# Mutating a nanobody against 4a-hydroxytetrahydrobiopterin dehydratase

On the surface of 4a-hydroxytetrahydrobiopterin dehydratase from Pseudomonadota, a helix runs beside a strand and its flanking loops. A 122-residue nanobody (VHH) is modeled over this patch.

Target sequence: MMEPTALESSKESARDAALSAAPGWQWSERPPSLFRRFQFGSYGQTRQFLDRLAEQSDALGVQPQNINFGTTYVNVTISASGPNLSESECRLAAELGRLATA

Starting nanobody: EVQLLESGGGEVQPGGSLRLSCAASGFTFSNFFMSWYRQAPGKQREWVSVITLGGDGVYAESVKGRFTISRDNAKNTLYLQMSSLRAEDTAVYYCTSFLFRLMAGVHKIEYWGQGTLVTVKP

Computed backbone of the complex, before any changes:
């Protein structure tokens, strides 16, 4: 019945692609962003994750918009630098998700 | 330059108490997580405790209930109050600091002290 505009359809496709690439992340708008809270069983695991985050951020050339952490958790926000999340931004989210299970 | 200078180590009887101090200089102390690690002769270095920027302490199971970590940001000093000491607490204790910052890139900064010896004698 009602068709989304081409722009709206493009944004929904970009959102769906980001969420598919980065399972376990929460999506938000203004700007398009991915958020995830990572929980760890120890301070050592938390520190190891932060080390790997710094490495992946550098390797992909993507700086998270925000990182908030404590002794057993890390909250990460990755926000679009352009109109939509880039491939590299989505890849960082995916890679962090993979590192958290290792 | 950056310095972390531990003090307060020494010999103590089992069940005794000691208070370790770590005087920090050369960096903005209040921005760093601060930790104690220890290394017994012939063993790997192990984490003892960490204190957050807000003063919340977390402890290794082996010291929980016996050790209390604290910090005084006005004096740039980290403390470890050790009570009910046991022979297995004998080690060199190291003060460490850690900062993770998101400013023109992602940066990890970590400093270590030289250590102070704690000996719990039978």
């Amino acid at each position: 019945m009602m068709e989304p505009t081409a722009l709206e359809s493009s944004k929904e496709s970009a959102r769906d692609a980001a969420l598919s690439a980065a399972p376990g992340w929460q999506w938000s708008e203004r700007p398009p962003s991915l958020f995830r809270r990572f929980q760890f069983g120890s301070y050592g695991q938390t520190r190891q994750f932060l080390d790997r985050l710094a490495e992946q951020s550098d390797a992909l050339g993507v700086q998270p918009q925000n990182i908030n952490f404590g002794t057993t958790y890390v909250n990460v926000t990755i926000s679009a630098s352009g109109p939509n999340l880039s491939e590299s931004e989505c890849r960082l989210a995916a890679e962090l998700g993979r590192l958290a299970t290792a | 330059e950056v310095q972390l200078l531990e003090s307060g180590g020494g010999e103590v009887q089992p069940g005794g108490s000691l208070r370790l101090s770590c005087a920090a200089s050369g960096f903005t102390f209040s921005n760093f997580f601060m930790s104690w690690y220890r290394q017994a002769p012939g063993k790997q270095r192990e984490w003892v405790s960490v204190i957050t920027l807000g003063g919340d302490g977390v402890y290794a199971e082996s010291v929980k209930g016996r050790f209390t970590i604290s910090r005084d940001n006005a004096k740039n000093t980290l403390y470890l109050q050790m009570s009910s000491l046991r022979a297995e607490d004998t080690a060199v204790y190291y003060c460490t600091s850690f900062l993770f910052r998101l400013m023109a890139g992602v940066h990890k900064i970590e400093y270590w002290g030289q250590g102070t010896l704690v000996t719990v004698k039978p």

Residues are numbered sequentially along each chain, not by an antibody scheme. The nanobody's CDR3 lays F98, F100, L102 and V106 across the helix and strand, while its K108 and E110 form salt bridges with target D51 and R47, respectively. Nearby, binder F33, W47, V50 and V58 cover target Y43 and the stretch from F69 to T71.

Every structure here, and every gain, loss or tie in binding, is computed rather than measured. Each mutant is built on the current lead, the best nanobody so far.

## CDR3 between helix and strand

The complex with the F100→R + M103→Y mutant is predicted to be far looser than with the starting design. Binder F100 lies against target L50, L53, I67 and F69, whereas binder M103 only grazes target Q63. The mutant cannot be placed reliably. Burying a charge among hydrophobic residues is a plausible cause, though the tyrosine's share is unknown.

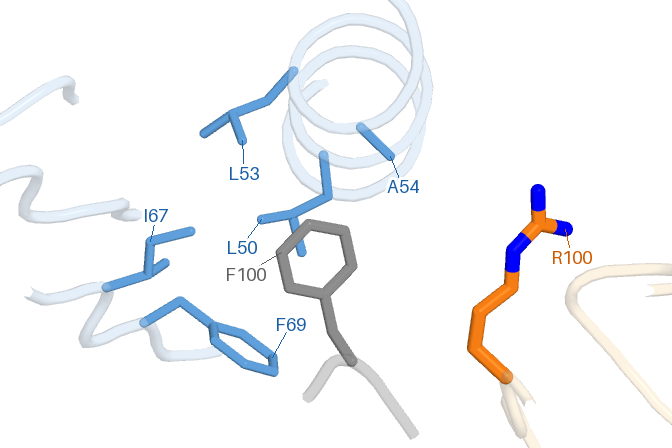
F100→R overlaid on the earlier pose near target L50, L53, I67 and F69, with the old side chain gray, the new one orange and target residues blue. Here and below, any dashes link polar atoms that lie close in one sampled model; the text goes by what most predictions agree on, which may be fewer bonds.

Modeled next is F100→L, which appears to enhance binding greatly. Leucine keeps target L50, I67 and F69 but gives up L53. Further along the loop, binder V106 now reaches target P64 and I67, and the backbone of binder A104 hydrogen-bonds to target Q63. The smaller hydrophobic residue may let the loop settle closer. This mutant becomes the current lead.

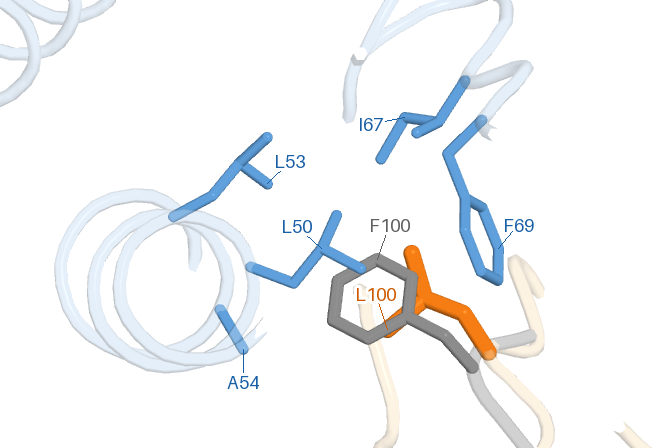
F100→L among target L50, L53, A54, I67 and F69.

## Around target Y43 and F69

F33→R + S35→G is expected to leave the nanobody binding much less tightly. In CDR1, F33 rests on target F69 and G70, and S35 brushes target Y43. No dependable pose emerges for the mutant. Arginine may suit the aromatic patch poorly, and glycine may loosen the nanobody's own structure.

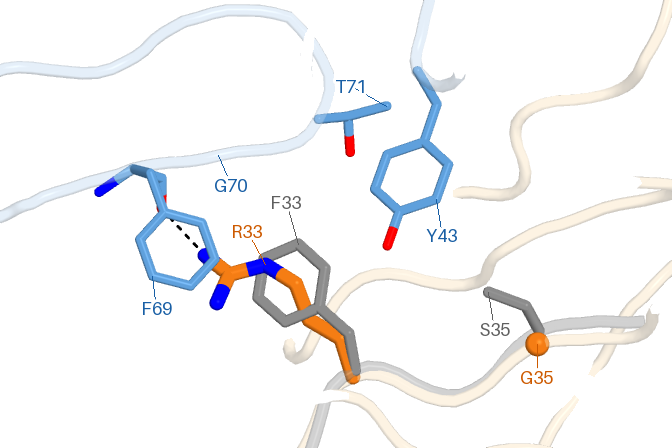
F33→R + S35→G beside target Y43, F69, G70 and T71.

Predicted engagement of the target wanes sharply with V50→L + F98→I. Binder V50, in CDR2, touches target Y43, while binder F98 spans target R47, L50 and F69. The mutant's position on the target is uncertain. Both replacements are hydrophobic, which suggests that shape matters at one or both sites.

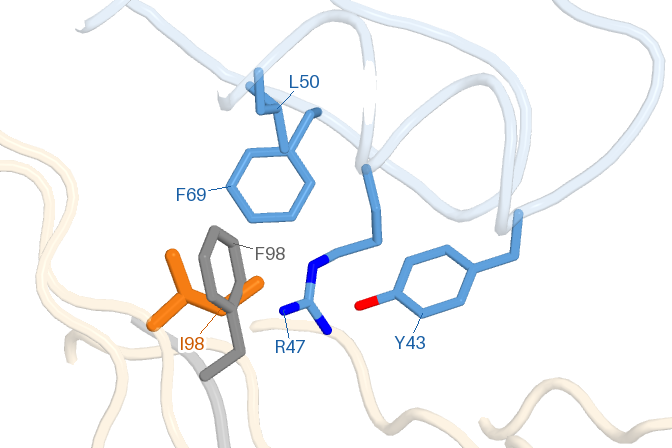
F98→I near target Y43, R47, L50 and F69.

## The CDR3 tip and its flanks

Relative to the current lead, F98→Y + L102→R weakens the computed association. Tyrosine retains the partners of binder F98. Binder L102 leans on target Q63, N66 and I67; arginine keeps the I67 packing and forms hydrogen bonds with Q63 and the I67 backbone. Binder A104 loses its bond to target Q63, binder V106 leaves target P64, and binder K108 approaches the similarly charged target R47. Either mutation could be responsible.

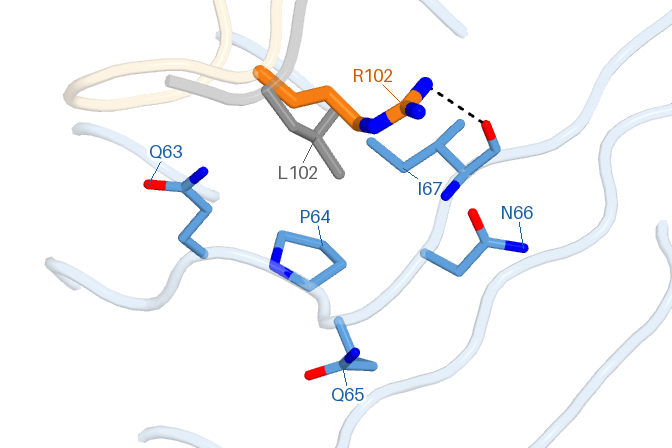
L102→R along the target segment from Q63 to I67.

With A104→G, predicted binding comes out about equal to that of the current lead. This CDR3 residue bonds to target Q63 through its backbone, as glycine also does, so the methyl group seems dispensable. The lead keeps alanine.

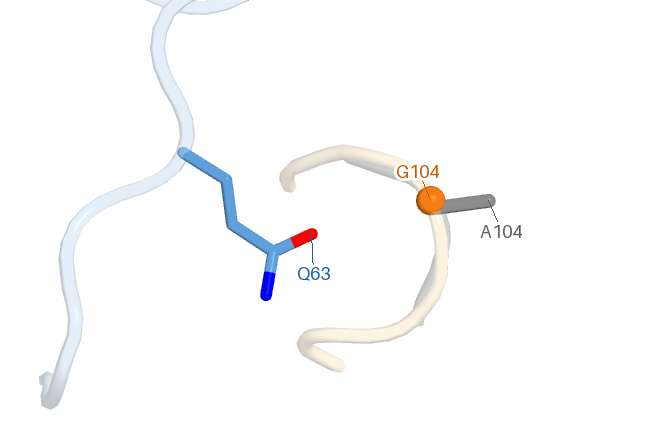
A104→G next to target Q63.

The modeled complex bearing V106→R + K108→I is likely much looser. Binder V106 nestles among target L53, A54, S57, P64 and I67, whereas arginine finds no stable contact. Binder I108 lies against target D51 and A54 without lysine's salt bridge, and binder L102, A104 and G105 all lose their hold on target Q63. A long, charged side chain probably cannot occupy valine's mostly nonpolar pocket, although this pair does not separate the two effects.

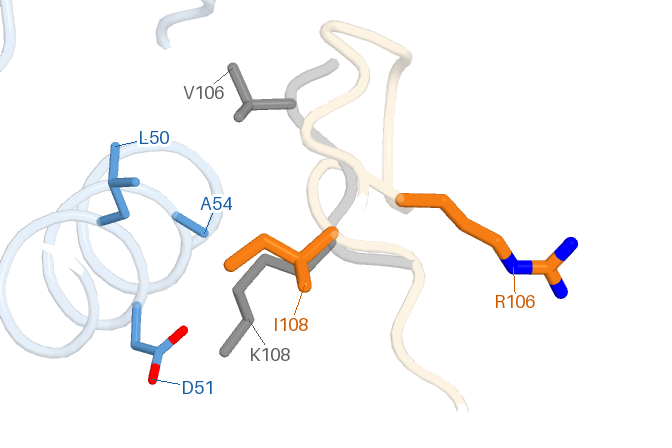
V106→R + K108→I near target L50, D51 and A54, with the old binder overlaid on the new pose.

When R101→G + V106→P is modeled, it appears to impair binding. Neither residue at binder position 101 touches the target consistently, and proline keeps all of valine's partners. However, binder L102 parts from target Q63 and N66, and binder A104 loses its hydrogen bond. Glycine frees a backbone and proline constrains it, so either could reshape the loop.

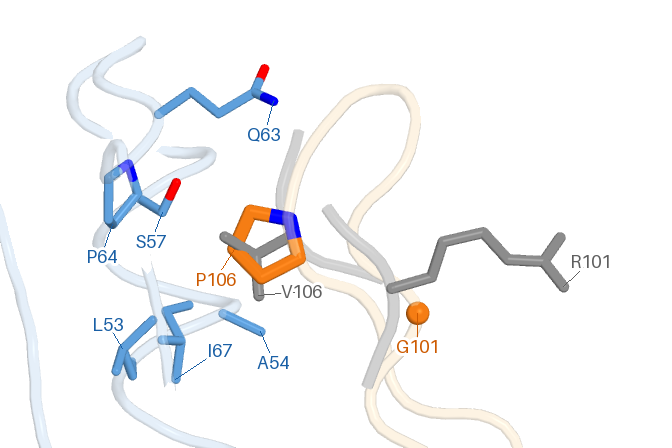
R101→G + V106→P with target L53, A54, S57, Q63, P64 and I67.

L100→M + V106→M probably leaves the nanobody binding far less tightly, according to the prediction. Binder position 100 loses target I67, position 106 loses target S57, and the bond from binder A104 to target Q63 disappears. New contacts from binder F33 and V50 to target T71 do not compensate. Flexible, unbranched methionine may fit one or both sites less snugly.

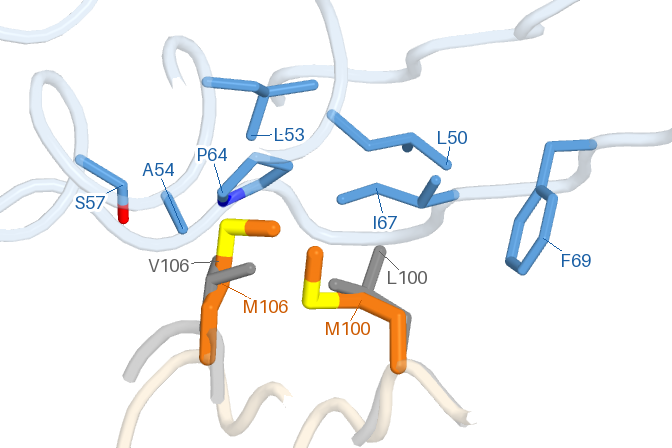
L100→M + V106→M against target L50, L53, S57, P64, I67 and F69.

## The aromatic patch and the CDR3 pockets

Computed engagement falls steeply for the F33→N mutant. Where phenylalanine covers target F69 and G70, asparagine only skims F69. This single mutation shows that the CDR1 position matters in its own right, presumably because a small polar group cannot replace the ring's broad packing surface.

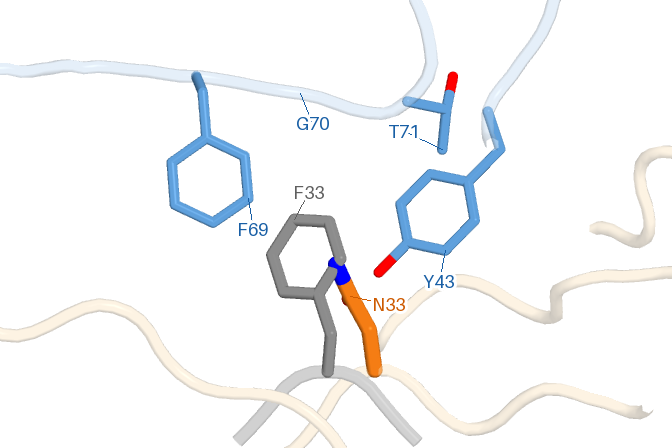
F33→N facing target Y43, F69, G70 and T71.

Compared with the current lead, F33→M + L100→F greatly weakens the predicted association. Methionine keeps target F69 and exchanges G70 for Y43. Phenylalanine touches the same target residues as binder L100, but binder V106 loses target P64 and I67, and binder A104 loses target Q63. Those are the contacts that F100→L brought, which supports the idea that the ring crowds the loop. Methionine's own effect remains unclear.

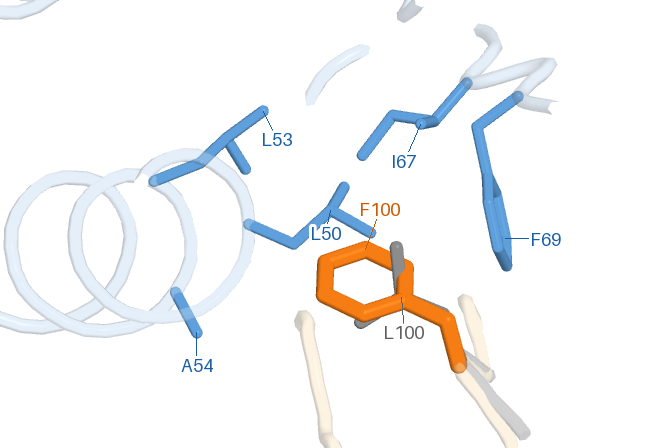
L100→F among target L50, L53, A54, I67 and F69.

With M103→G + V106→L, modeled binding comes out far weaker. Binder G103 gains a backbone hydrogen bond to target Q63, which methionine scarcely reaches, but binder A104 loses its own. Leucine holds target L53, A54 and I67 while missing S57 and P64. It may be too long for the pocket, or the glycine may unsettle the tip.

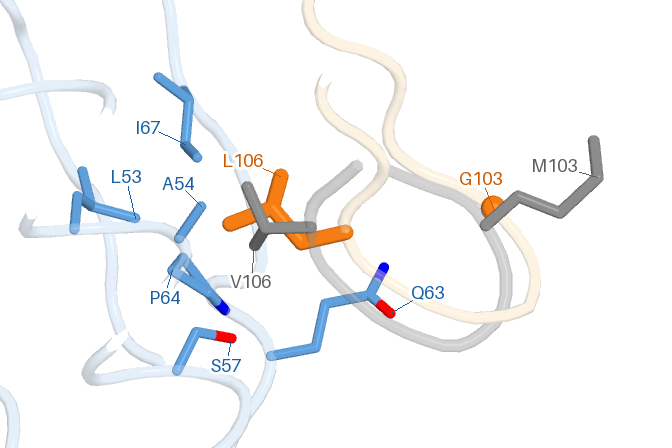
M103→G + V106→L near target L53, A54, S57, Q63, P64 and I67.

The complex formed with V50→Y is expected to be much looser. Tyrosine keeps target Y43 and adds T71, yet binder F33 slips off target G70 and binder L102 off target Q63. Extra bulk in CDR2 may push other parts of the nanobody out of place.

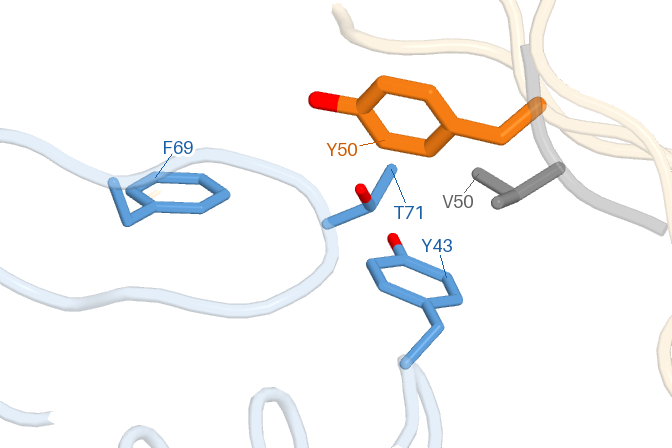
V50→Y beside target Y43, F69 and T71.

The next model carries V58→Q + F98→Q, which appears to impair binding severely. In the current lead, binder V58 meets target T71, and binder F98 sits against target R47, L50 and F69. The mutant has no trustworthy pose. Losing the ring is a reasonable suspect, as in the mutant containing F98→I, but neither case isolates it.

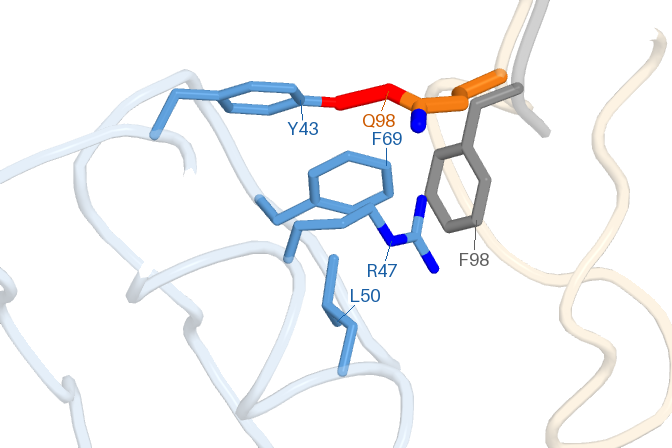
F98→Q with target Y43, R47, L50 and F69.

F33→D + V106→L is predicted to leave the nanobody holding the target far less tightly. The pair alters both the ring on target F69 and the valine in the pocket by target P64, and the new contacts cannot be assigned with confidence. The result is consistent with F33→N and with the earlier mutant containing V106→L.

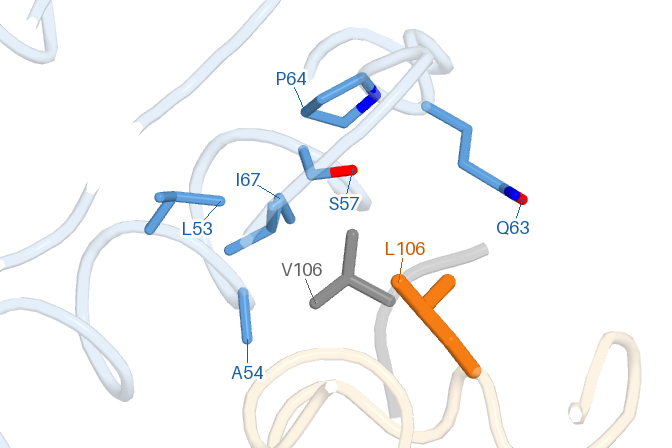
V106→L by target L53, A54, S57, Q63, P64 and I67.

## The edges of the interface

Modeled engagement persists essentially unchanged with L102→Q. Glutamine keeps the packing on target I67 and trades that on Q63 and N66 for hydrogen bonds, from its backbone to Q63 and from its side chain to the I67 backbone. Binder A104 loses target Q63, and binder V106 loses target P64. Gains and losses seem to cancel, and the lead keeps leucine.

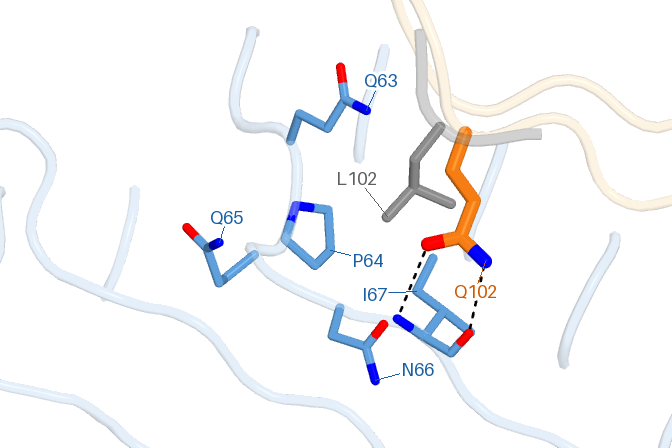
L102→Q along target Q63, P64, Q65, N66 and I67.

Relative to the current lead, V58→D + A104→G strengthens the predicted association. Aspartate in CDR2 touches target T71 as valine did, glycine preserves the backbone bond to target Q63, and binder V50 also reaches target T71. Since A104→G alone is neutral, aspartate is the likelier source of the gain, though the contacts do not clearly explain it. Both mutations pass into the current lead.

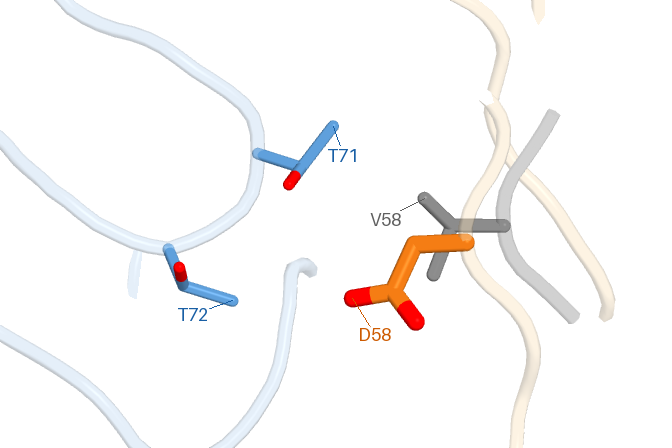
V58→D next to target T71 and T72.

With G57→T + K108→I, computed binding comes out stronger than for the current lead. In CDR2, threonine just reaches target T71, where glycine has no lasting contact. Isoleucine forfeits the salt bridge but lies against target D51 and A54. Binder W47 gains target G44, and binder D58 hydrogen-bonds to the backbone of target Y43. Neither mutation can be credited alone, but the salt bridge seems dispensable, which points to arginine as the problem in V106→R + K108→I. Both G57→T and K108→I are kept.

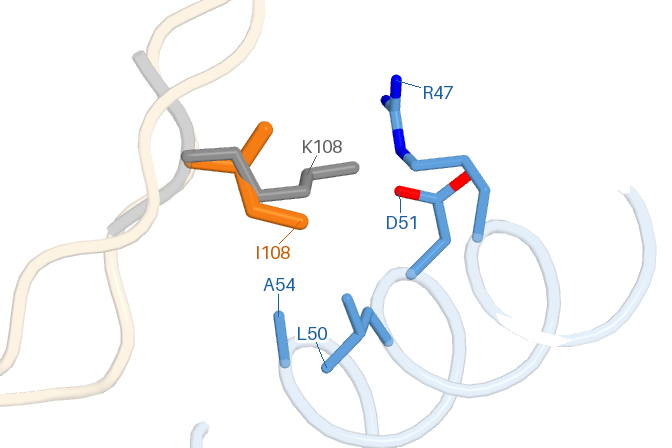
K108→I by target R47, L50, D51 and A54.

## The whole interface

The best design carries G57→T + V58→D + F100→L + A104→G + K108→I. It is predicted to bind far better than the starting nanobody, and its interface is modeled with confidence.

Final nanobody: EVQLLESGGGEVQPGGSLRLSCAASGFTFSNFFMSWYRQAPGKQREWVSVITLGGDTDYAESVKGRFTISRDNAKNTLYLQMSSLRAEDTAVYYCTSFLLRLMGGVHIIEYWGQGTLVTVKP

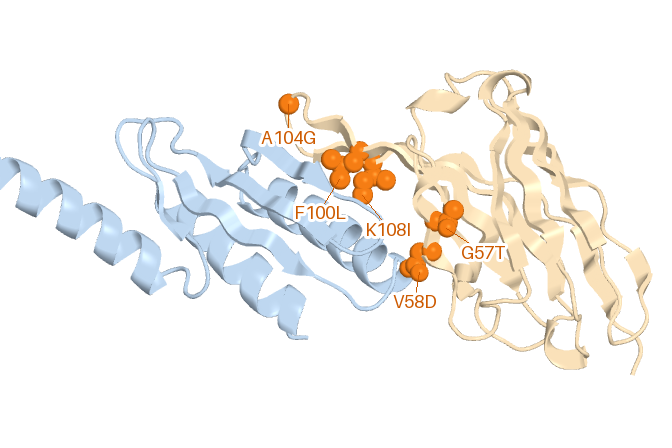
The final complex, with the target pale blue, the binder pale orange and the side chains that differ from the start as orange spheres.

The predictions favor a closely fitted hydrophobic center. The clearest evidence is for binder F33 over target F69 and G70, and for leucine rather than phenylalanine at binder position 100, against target L50, I67 and F69. Paired mutations also support keeping binder F98 against target R47, L50 and F69, and compact binder V106 between the target helix and P64. Binder position 50 does best with small valine beside target Y43.

Around this center, the favored design has backbone hydrogen bonds from binder G104 and G105 to target Q63, binder D58 bonded to the target Y43 backbone, and binder E110 paired with target R47. The edges allow more choice: binder position 102 accepts leucine or glutamine, 104 alanine or glycine, and 108 isoleucine when accompanied by T57. The predictions argue against charged or small polar residues in the center, added bulk at binder positions 50 and 106, and changes that pull CDR3 out of the pocket by target P64 and I67.